A binder for this site on the transcription elongation factor GreA, from the Patescibacteria group, had to suit two kinds of surface at once. One was a largely nonpolar patch of strands and loops, edged with carboxylates and amides. The other was a helical face where acidic and basic side chains surrounded a phenylalanine. No binding was measured: the structures were predictions, and every outcome was inferred from them.

The target sequence was: MAKEYFTKEGLEELKKELQRLKTEETRKIAELIKHTASFGDLKENFAYHDAKDKQAFLQGRIAELESKINSAIVVENKQTGKVQIGSKVKISVNGEEMKLSVVSSDMADPANNKISYQSPVGGALLGKKEGDEVSVEIGGEKVRYKVLKIE

The starting binder, a miniprotein of 92 residues, was: MKVKSLEEALEEVKKVDPEAAEKIKKTLEKVFEKIKKSKNKKALFYMHFGTGWKIRTKKPIKKEKDIVFPEEGGNIVIRIDKKKGITIEPEQ

The two are predicted to dock like this:
């Protein structure tokens, strides 16, 4: 299994979701299976099979989360003066400023400017200090990002 | 599969998971507005989409496909995969 790095907070979110899946969602699916199993015709067979498909899908998600949690490496979110997982960073691209967060790939979120440490930009920013400039090759061109502030 | 717009791509995603399609629509509209306002469209495009963004479905995916559509900054691929769910990433 490939290991993945998480903040403590990010891993706690995964553990909470795993618990929710193992308790709440599992109970809901078990109730649905019980309900649909009480039918005795063609309609019941379709509904029962659909419920079983949902159960298998849920079990697959549970196994996936368990594997990720068991393989996770936790990185402390400390102020080190360098970009690390969990850092909130202000950057500049040709005078245009923006803020982003460096996160695990499972936590990537374009709408909230969360980029993976495994992405080209996120990976290039790791270990950089305020004032550092990085070049990232994107689509055959080099793009320069300047680290303005690490929060 | 190549389509001409986000709207056409979303119609294909709706066939798989309507809630996923709505989440993709809302997220991509926000990101595209940021890119449209930027002087650095290509850089922002790859910053936002070079992450392999994933969206989980409510039900197992039965048929896989890739949907490619153009946008400012580059082409976007929506991958519908049985194992990975729905991912959004730059073409390349």
């Amino acid at each position: 299994m490939a290991k993945e790095y998480f903040t403590k907070e990010g891993l706690e979110e995964l553990k909470k979701e795993l618990q929710r899946l193992k308790t709440e969602e599992t109970r809901k699916i078990a109730e649905l299976i019980k309900h649909t199993a009480s039918f005795g015709d063609l309609k019941e067979n379709f509904a029962y099979h659909d419920a079983k498909d949902k159960q298998a899908f849920l079990q697959g998600r549970i196994a996936e989360l368990e594997s990720k949690i068991n393989s996770a490496i936790v990185v402390e979110n400390k102020q080190t003066g360098k970009v690390q997982i969990g850092s909130k960073v202000k950057i500049s691209v040709n005078g245009e400023e923006m803020k982003l967060s460096v996160v695990s790939s499972d936590m990537a979120d374009p709408a909230n400017n969360k980029i993976s440490y495994q992405s080209p930009v996120g990976g290039a920013l790791l270990g950089k200090k305020e004032g550092d400039e990085v070049s990232v090759e994107i689509g055959g061109e080099k793009v320069r990002y300047k680290v303005l502030k690490i929060e | 599969m190549k389509v001409k717009s986000l709207e056409e791509a979303l119609e294909e995603v709706k066939k798989v998971d309507p809630e996923a399609a709505e989440k993709i629509k809302k997220t991509l509209e926000k990101v595209f507005e940021k890119i449209k306002k930027s002087k650095n469209k290509k850089a922002l495009f790859y910053m936002h989409f070079g992450t392999g963004w994933k969206i989980r479905t409510k039900k197992p995916i039965k048929k896989e496909k890739d949907i490619v559509f153009p946008e400012e900054g580059g082409n976007i691929v929506i991958r519908i995969d049985k194992k990975k769910g729905i991912t959004i990433e730059p073409e390349q």

Each variant was made from the best design so far, called the template, and compared with it. Substitutions always refer to the binder.

The first variant combined Met47 to Lys with Trp53 to Phe, and predicted affinity decreased. Met47, in the binder's third helix, had rested against the target's Met98 and Val121. Lysine kept the Met98 contact and hydrogen-bonded to Asn113, but lost Val121. At position 53, either ring lay against the target's Pro110. A charge in a nonpolar patch was a plausible cost, although the smaller ring may also have mattered.

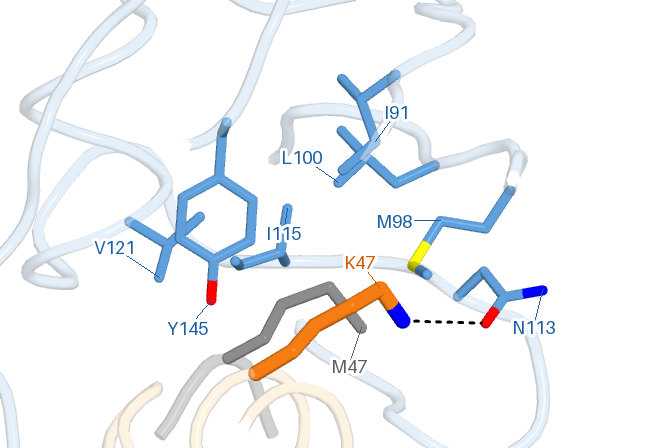
Met47 to Lys is shown near the target's Met98, Asn113 and Val121, with the old side chain gray, the new one orange and target residues blue. These views use one predicted model apiece and draw its polar contacts as dashes; the description keeps to bonds found in a majority of the models.

Ser38 to Lys, in a binder loop, left the ranking about the same. The serine's hydrogen bond to the target's Glu96 gave way to simple contact, with no salt bridge despite the opposite charges. Small gains and losses elsewhere may have balanced, and the template was retained.

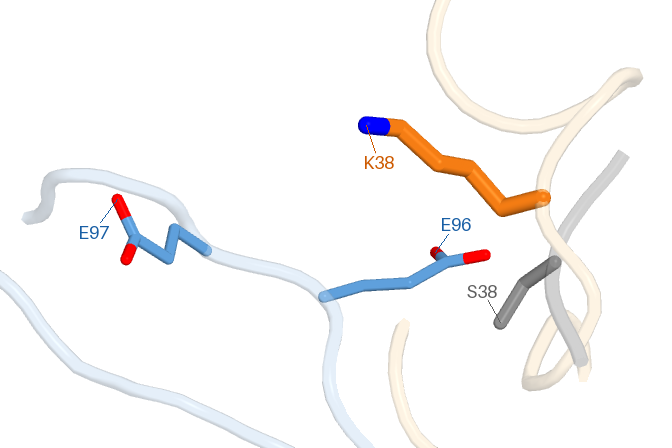
Ser38 to Lys is shown beside the target's Glu96 and Glu97.

With Lys30 to Arg and Leu44 to Ile, the design ranked far worse. Lys30, in the second helix, had touched the target's Ala111, and Leu44, in the third, had touched Met98. Both substitutions were chemically conservative, yet the variant could not be placed reliably on the target, so neither could be singled out.

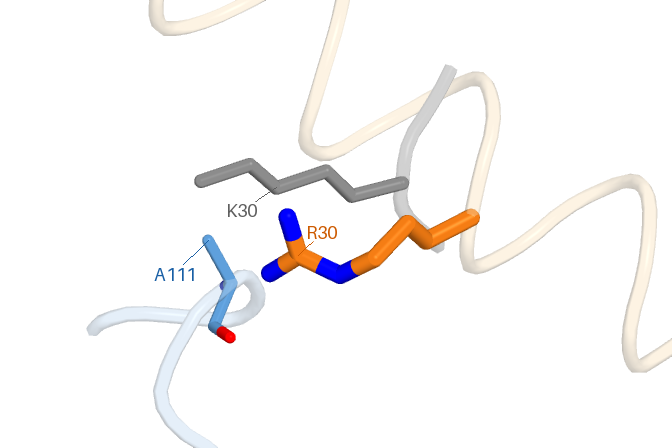
Lys30 to Arg is shown near the target's Ala111, with the variant laid onto the template's pose.

Lys34 to Tyr, together with Ile55 to Val, increased predicted affinity. Lys34, in the second helix, had hydrogen-bonded to the target's Asn113 and the backbone of Ala111, whereas tyrosine only grazed Met98 and Asn113. Neither strand residue at position 55 made lasting contact. Nearby, the binder's Lys30 took over the bond to Ala111, Met47 reached the target's Ile115, and His48 bonded to Asn113. The gain may therefore have come from a resettling of the interface. Both substitutions entered the template.

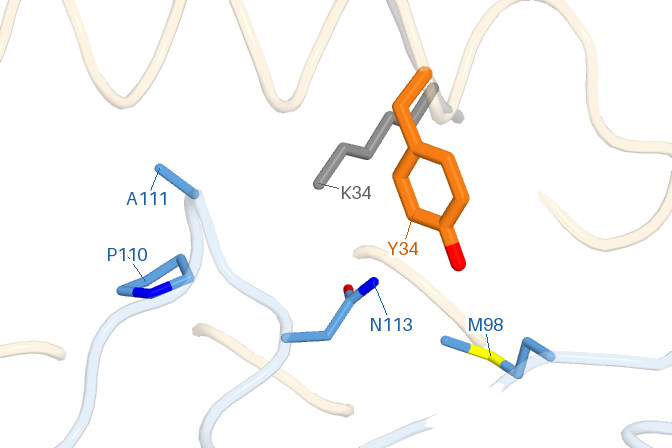
Lys34 to Tyr is shown with the target's Met98, Pro110, Ala111 and Asn113.

The variant carrying Tyr46 to Asn ranked better and became the new template. Tyr46, in the third helix, had lain against the target's Ile138 and Gly139, and asparagine touched only Ile138. The binder's Tyr34 settled against Asn113, while some other contacts, including the bond from Lys30 to Ala111, lapsed. Removing a bulky ring perhaps let the helices seat more comfortably, but the contacts alone did not establish this.

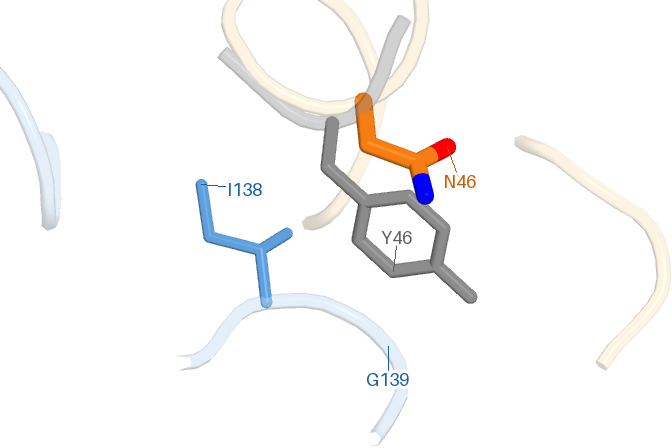
Tyr46 to Asn is shown beside the target's Ile138 and Gly139.

Pairing Asn40 to Val with His48 to Tyr gave a design expected to be a much weaker binder. The loop residue Asn40 had hydrogen-bonded to the target's Asn94, Glu96 and Val93 backbone, which a valine side chain could not do. In the third helix, Tyr48 kept the histidine's Pro110 contact and bond to Asn113, but fitted less closely against the latter. The binder's Lys62 also lost its salt bridge to the target's Asp50. Either substitution could have been responsible.

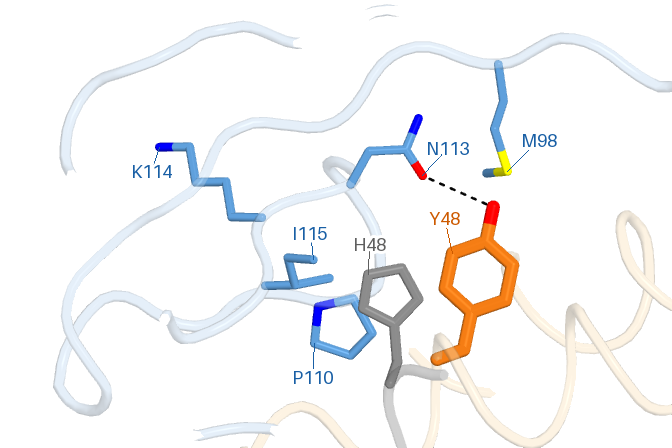
His48 to Tyr is shown among the target's Met98, Pro110, Asn113 and Ile115.

Predicted affinity decreased sharply with Phe49 to Ala and Lys59 to Arg. Phe49, in the third helix, had covered part of the target's Pro110, which alanine no longer reached. In a binder loop, Arg59 gained a salt bridge to the target's Asp50 while staying close to the like-charged Lys54. The binder's Tyr34 lost its hold on Asn113. The lost aromatic contact seemed the likelier cause, though it was not tested alone.

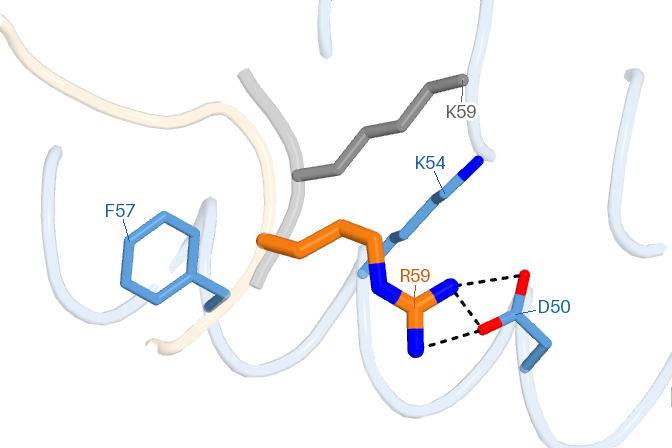
Lys59 to Arg is shown with the target's Asp50, Lys54 and Phe57.

Leu44 to Met and Arg56 to Lys together ranked far worse. Leu44 had contacted the target's nonpolar Val93 and Met98, and methionine traded Val93 for the charged Glu96. The loop residue Arg56 had formed a salt bridge with the target's Glu64, despite lying near Arg61 and Lys68. The shorter lysine kept only the Arg61 contact. Both losses were plausible costs, as was the withdrawal of the binder's Tyr34 from Asn113.

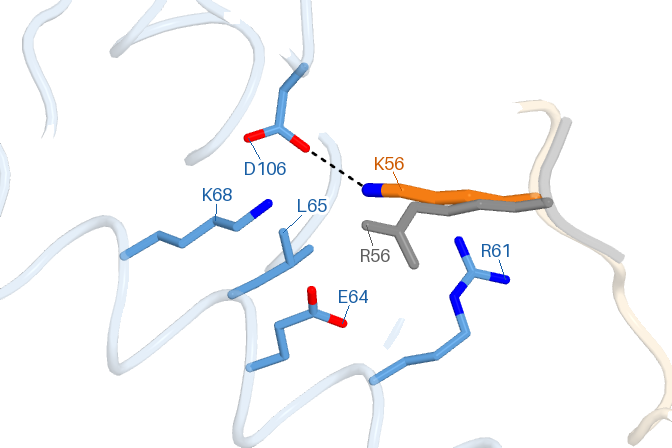
Arg56 to Lys is shown near the target's Arg61, Glu64 and Lys68.

The substitution Thr57 to Val caused a large decrease in predicted affinity. This loop threonine had only brushed the target's Phe57, and valine made fuller contact with the ring. The contacts thus offered no explanation. Because the two side chains are nearly the same shape, the hydroxyl may have been needed to support the loop or to face water.

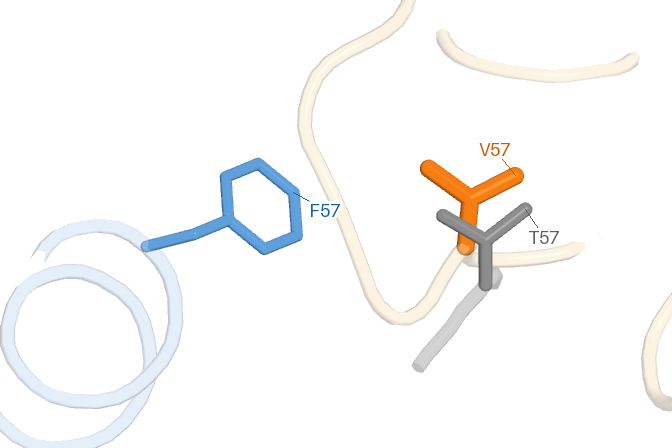
Thr57 to Val is shown against the target's Phe57.

Pro60 to Ile produced a variant expected to be a weaker binder. Proline had lain against the target's Lys54 and Phe57, while isoleucine touched only Phe57. The salt bridge from the binder's Arg56 to Glu64 also disappeared, suggesting that the rigid proline had held this loop in register with the helical face.

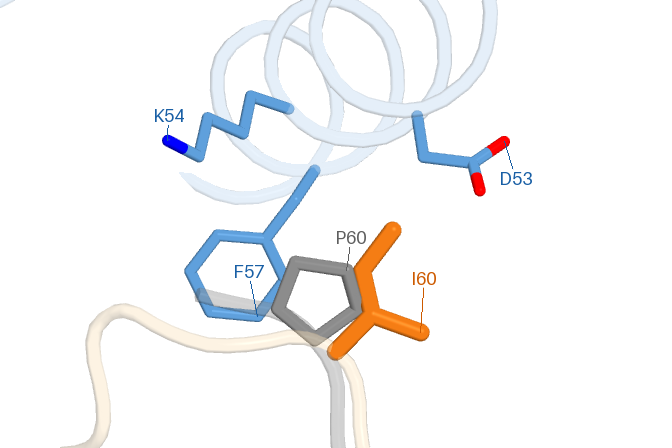
Pro60 to Ile is shown with the target's Asp53, Lys54 and Phe57.

A variant with Met47 to Leu and Arg56 to Lys ranked far below the template. Leucine met the same target residues as methionine: Met98, Leu100, Ile115 and Val121. Lys56 again lacked the salt bridge to Glu64 and merely skimmed Leu65. The binder's Tyr34 and Leu44 lost Asn113 and Val93, respectively. The recurrence pointed toward a need for arginine, without clearing the branched leucine.

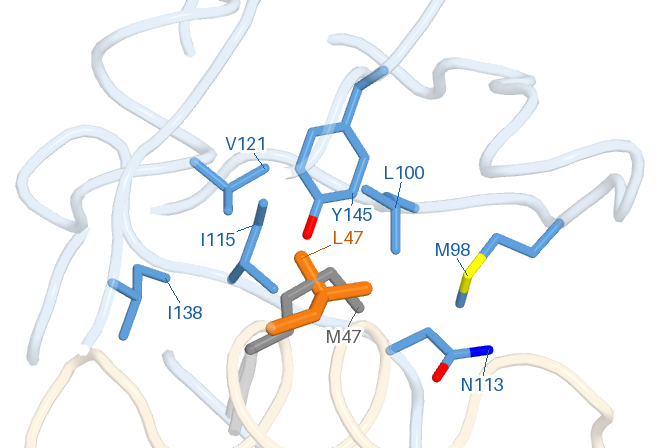
Met47 to Leu is shown among the target's Met98, Leu100, Ile115 and Val121.

When His48 to Tyr was made alone, predicted affinity decreased steeply. Tyrosine preserved the histidine's contacts with the target's Pro110 and Asn113, including the hydrogen bond. However, the binder's Tyr34 lost Asn113 and Leu44 lost Val93, so the larger ring probably crowded its neighbors. This substitution could have accounted for the earlier decline with Asn40 to Val.

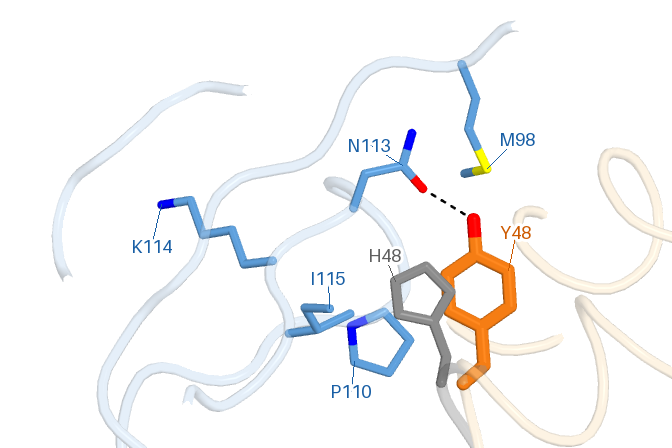
His48 to Tyr is shown beside the target's Pro110, Asn113 and Ile115.

Lys42 to Ile, in the third helix, ranked far worse. Lysine had made only glancing contact with the target's Glu141, and isoleucine pressed against it. A hydrocarbon beside a carboxylate, in place of a complementary charge, was probably unfavorable. The distant salt bridge between the binder's Lys62 and the target's Asp50 was also lost.

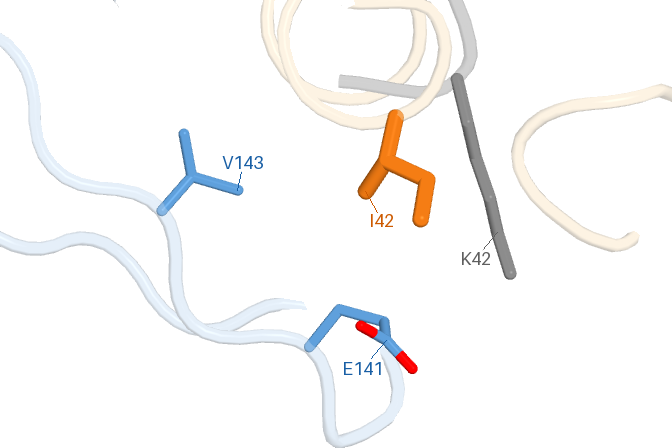
Lys42 to Ile is shown near the target's Glu141 and Val143.

Thr27 to Phe combined with Asn46 to Met was expected to bind far more weakly. Thr27, in the second helix, had touched the target's Pro110, and Asn46 had touched Ile138. The variant had no dependable modelled placement, so new contacts could not be read. Added bulk at either position may have prevented seating, consistent with the earlier benefit of a smaller residue at 46.

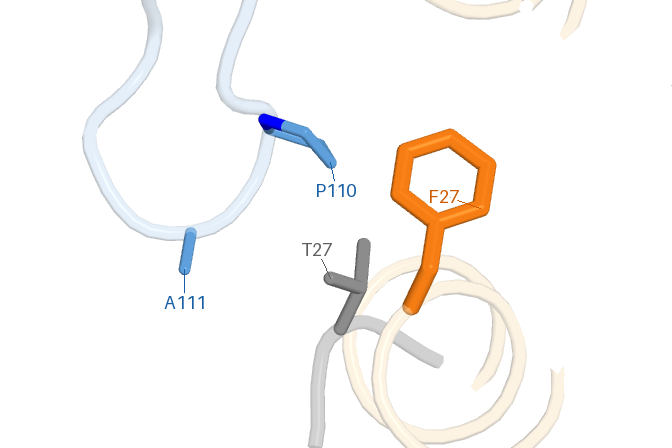
Thr27 to Phe is shown near the target's Pro110 and Ala111.

Reverting Tyr34 to Lys while changing Met47 to Leu greatly decreased predicted affinity. In the current template, Tyr34 lay against the target's Asn113 and hydrogen-bonded to it and to the Pro110 backbone. Lysine bonded to Asn113 and the Ala111 backbone instead. Leu47 again kept the methionine's partners, but the binder's His48 lost Asn113 and Leu44 lost Val93. The result agreed with a preference for Tyr34, Met47 or both.

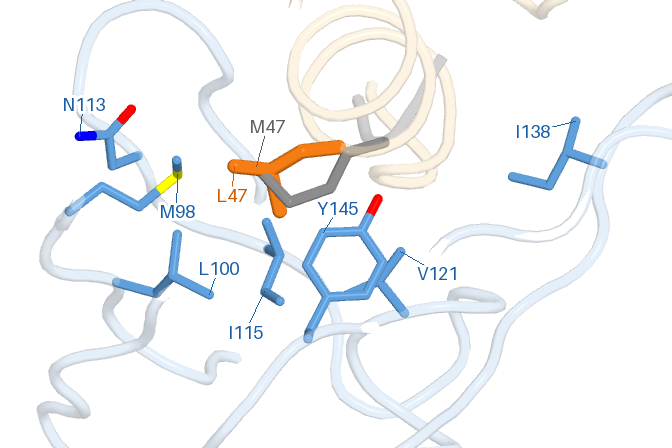
Met47 to Leu is shown with the target's Met98, Leu100, Asn113 and Val121.

Asn40 to Asp made no appreciable difference to predicted affinity and was not kept. Aspartate retained the hydrogen bond to the target's Asn94 but lost those to Glu96 and the Val93 backbone, as expected of a side chain that cannot donate. Those bonds apparently contributed little.

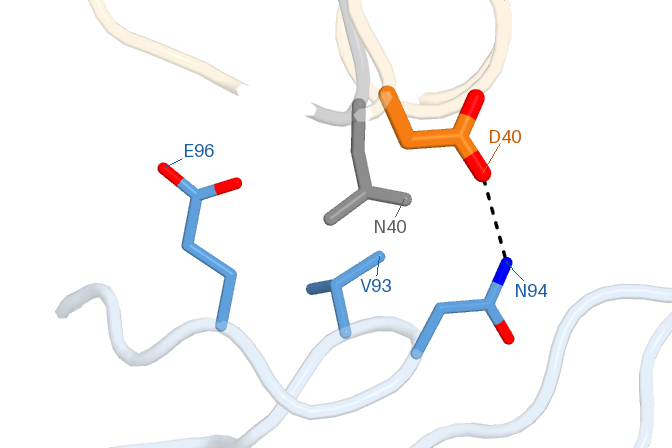
Asn40 to Asp is shown with the target's Val93, Asn94 and Glu96.

With Lys37 to Asp, the variant ranked level with the template, which again stood. This second-helix lysine had only skirted the target's Glu96, and aspartate made no persistent contact. The position was probably too peripheral for charge reversal to matter.

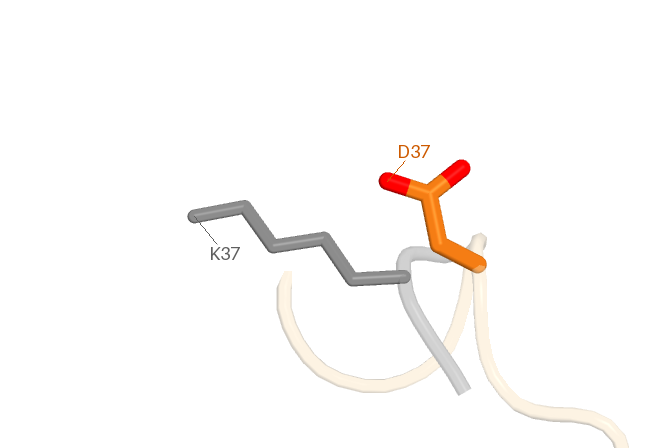
Lys37 to Asp is shown with no target residue close enough to be drawn.

The best design overall carried Lys34 to Tyr, Ile55 to Val and Tyr46 to Asn. It ranked far better than the start, and its interface was predicted with confidence.

Its sequence was: MKVKSLEEALEEVKKVDPEAAEKIKKTLEKVFEYIKKSKNKKALFNMHFGTGWKVRTKKPIKKEKDIVFPEEGGNIVIRIDKKKGITIEPEQ

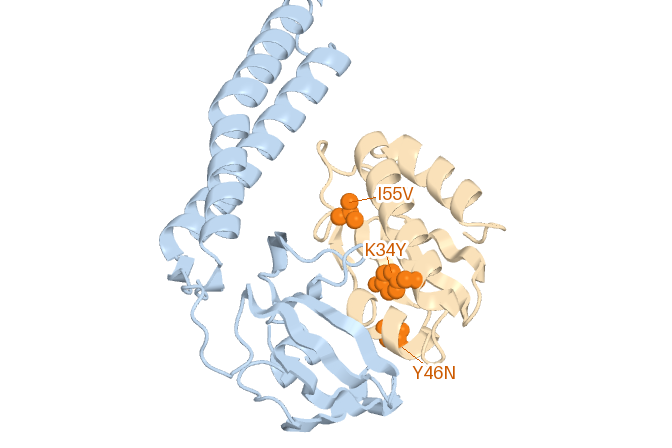
The final complex is shown with the target pale blue, the binder pale orange and side chains that differ from the start as orange spheres.

On the target's nonpolar patch, the predictions favored methionine at binder position 47, against Met98, Leu100, Ile115 and Val121, and leucine at 44, against Val93 and Met98. Around the target's Pro110 and Asn113, they favored Tyr34 and the compact His48 as hydrogen-bonding rings, with Thr27, Phe49 and Trp53 covering the proline. Of these preferences, only that for His48 was isolated by a single substitution. Beside the target's Ile138, the small, polar Asn46 outranked tyrosine.

On the helical face, the favored arrangement had the binder's Arg56 reaching Glu64, Lys62 paired with Asp50 and Asp53, and Thr57 and Pro60 near Phe57. Binder positions 37, 38 and 40 tolerated the charged residues tried. The predictions argued against extra bulk at 46 and 48, and against aliphatic replacements for Lys42, Thr57 or Pro60, even where these made closer contact with the target.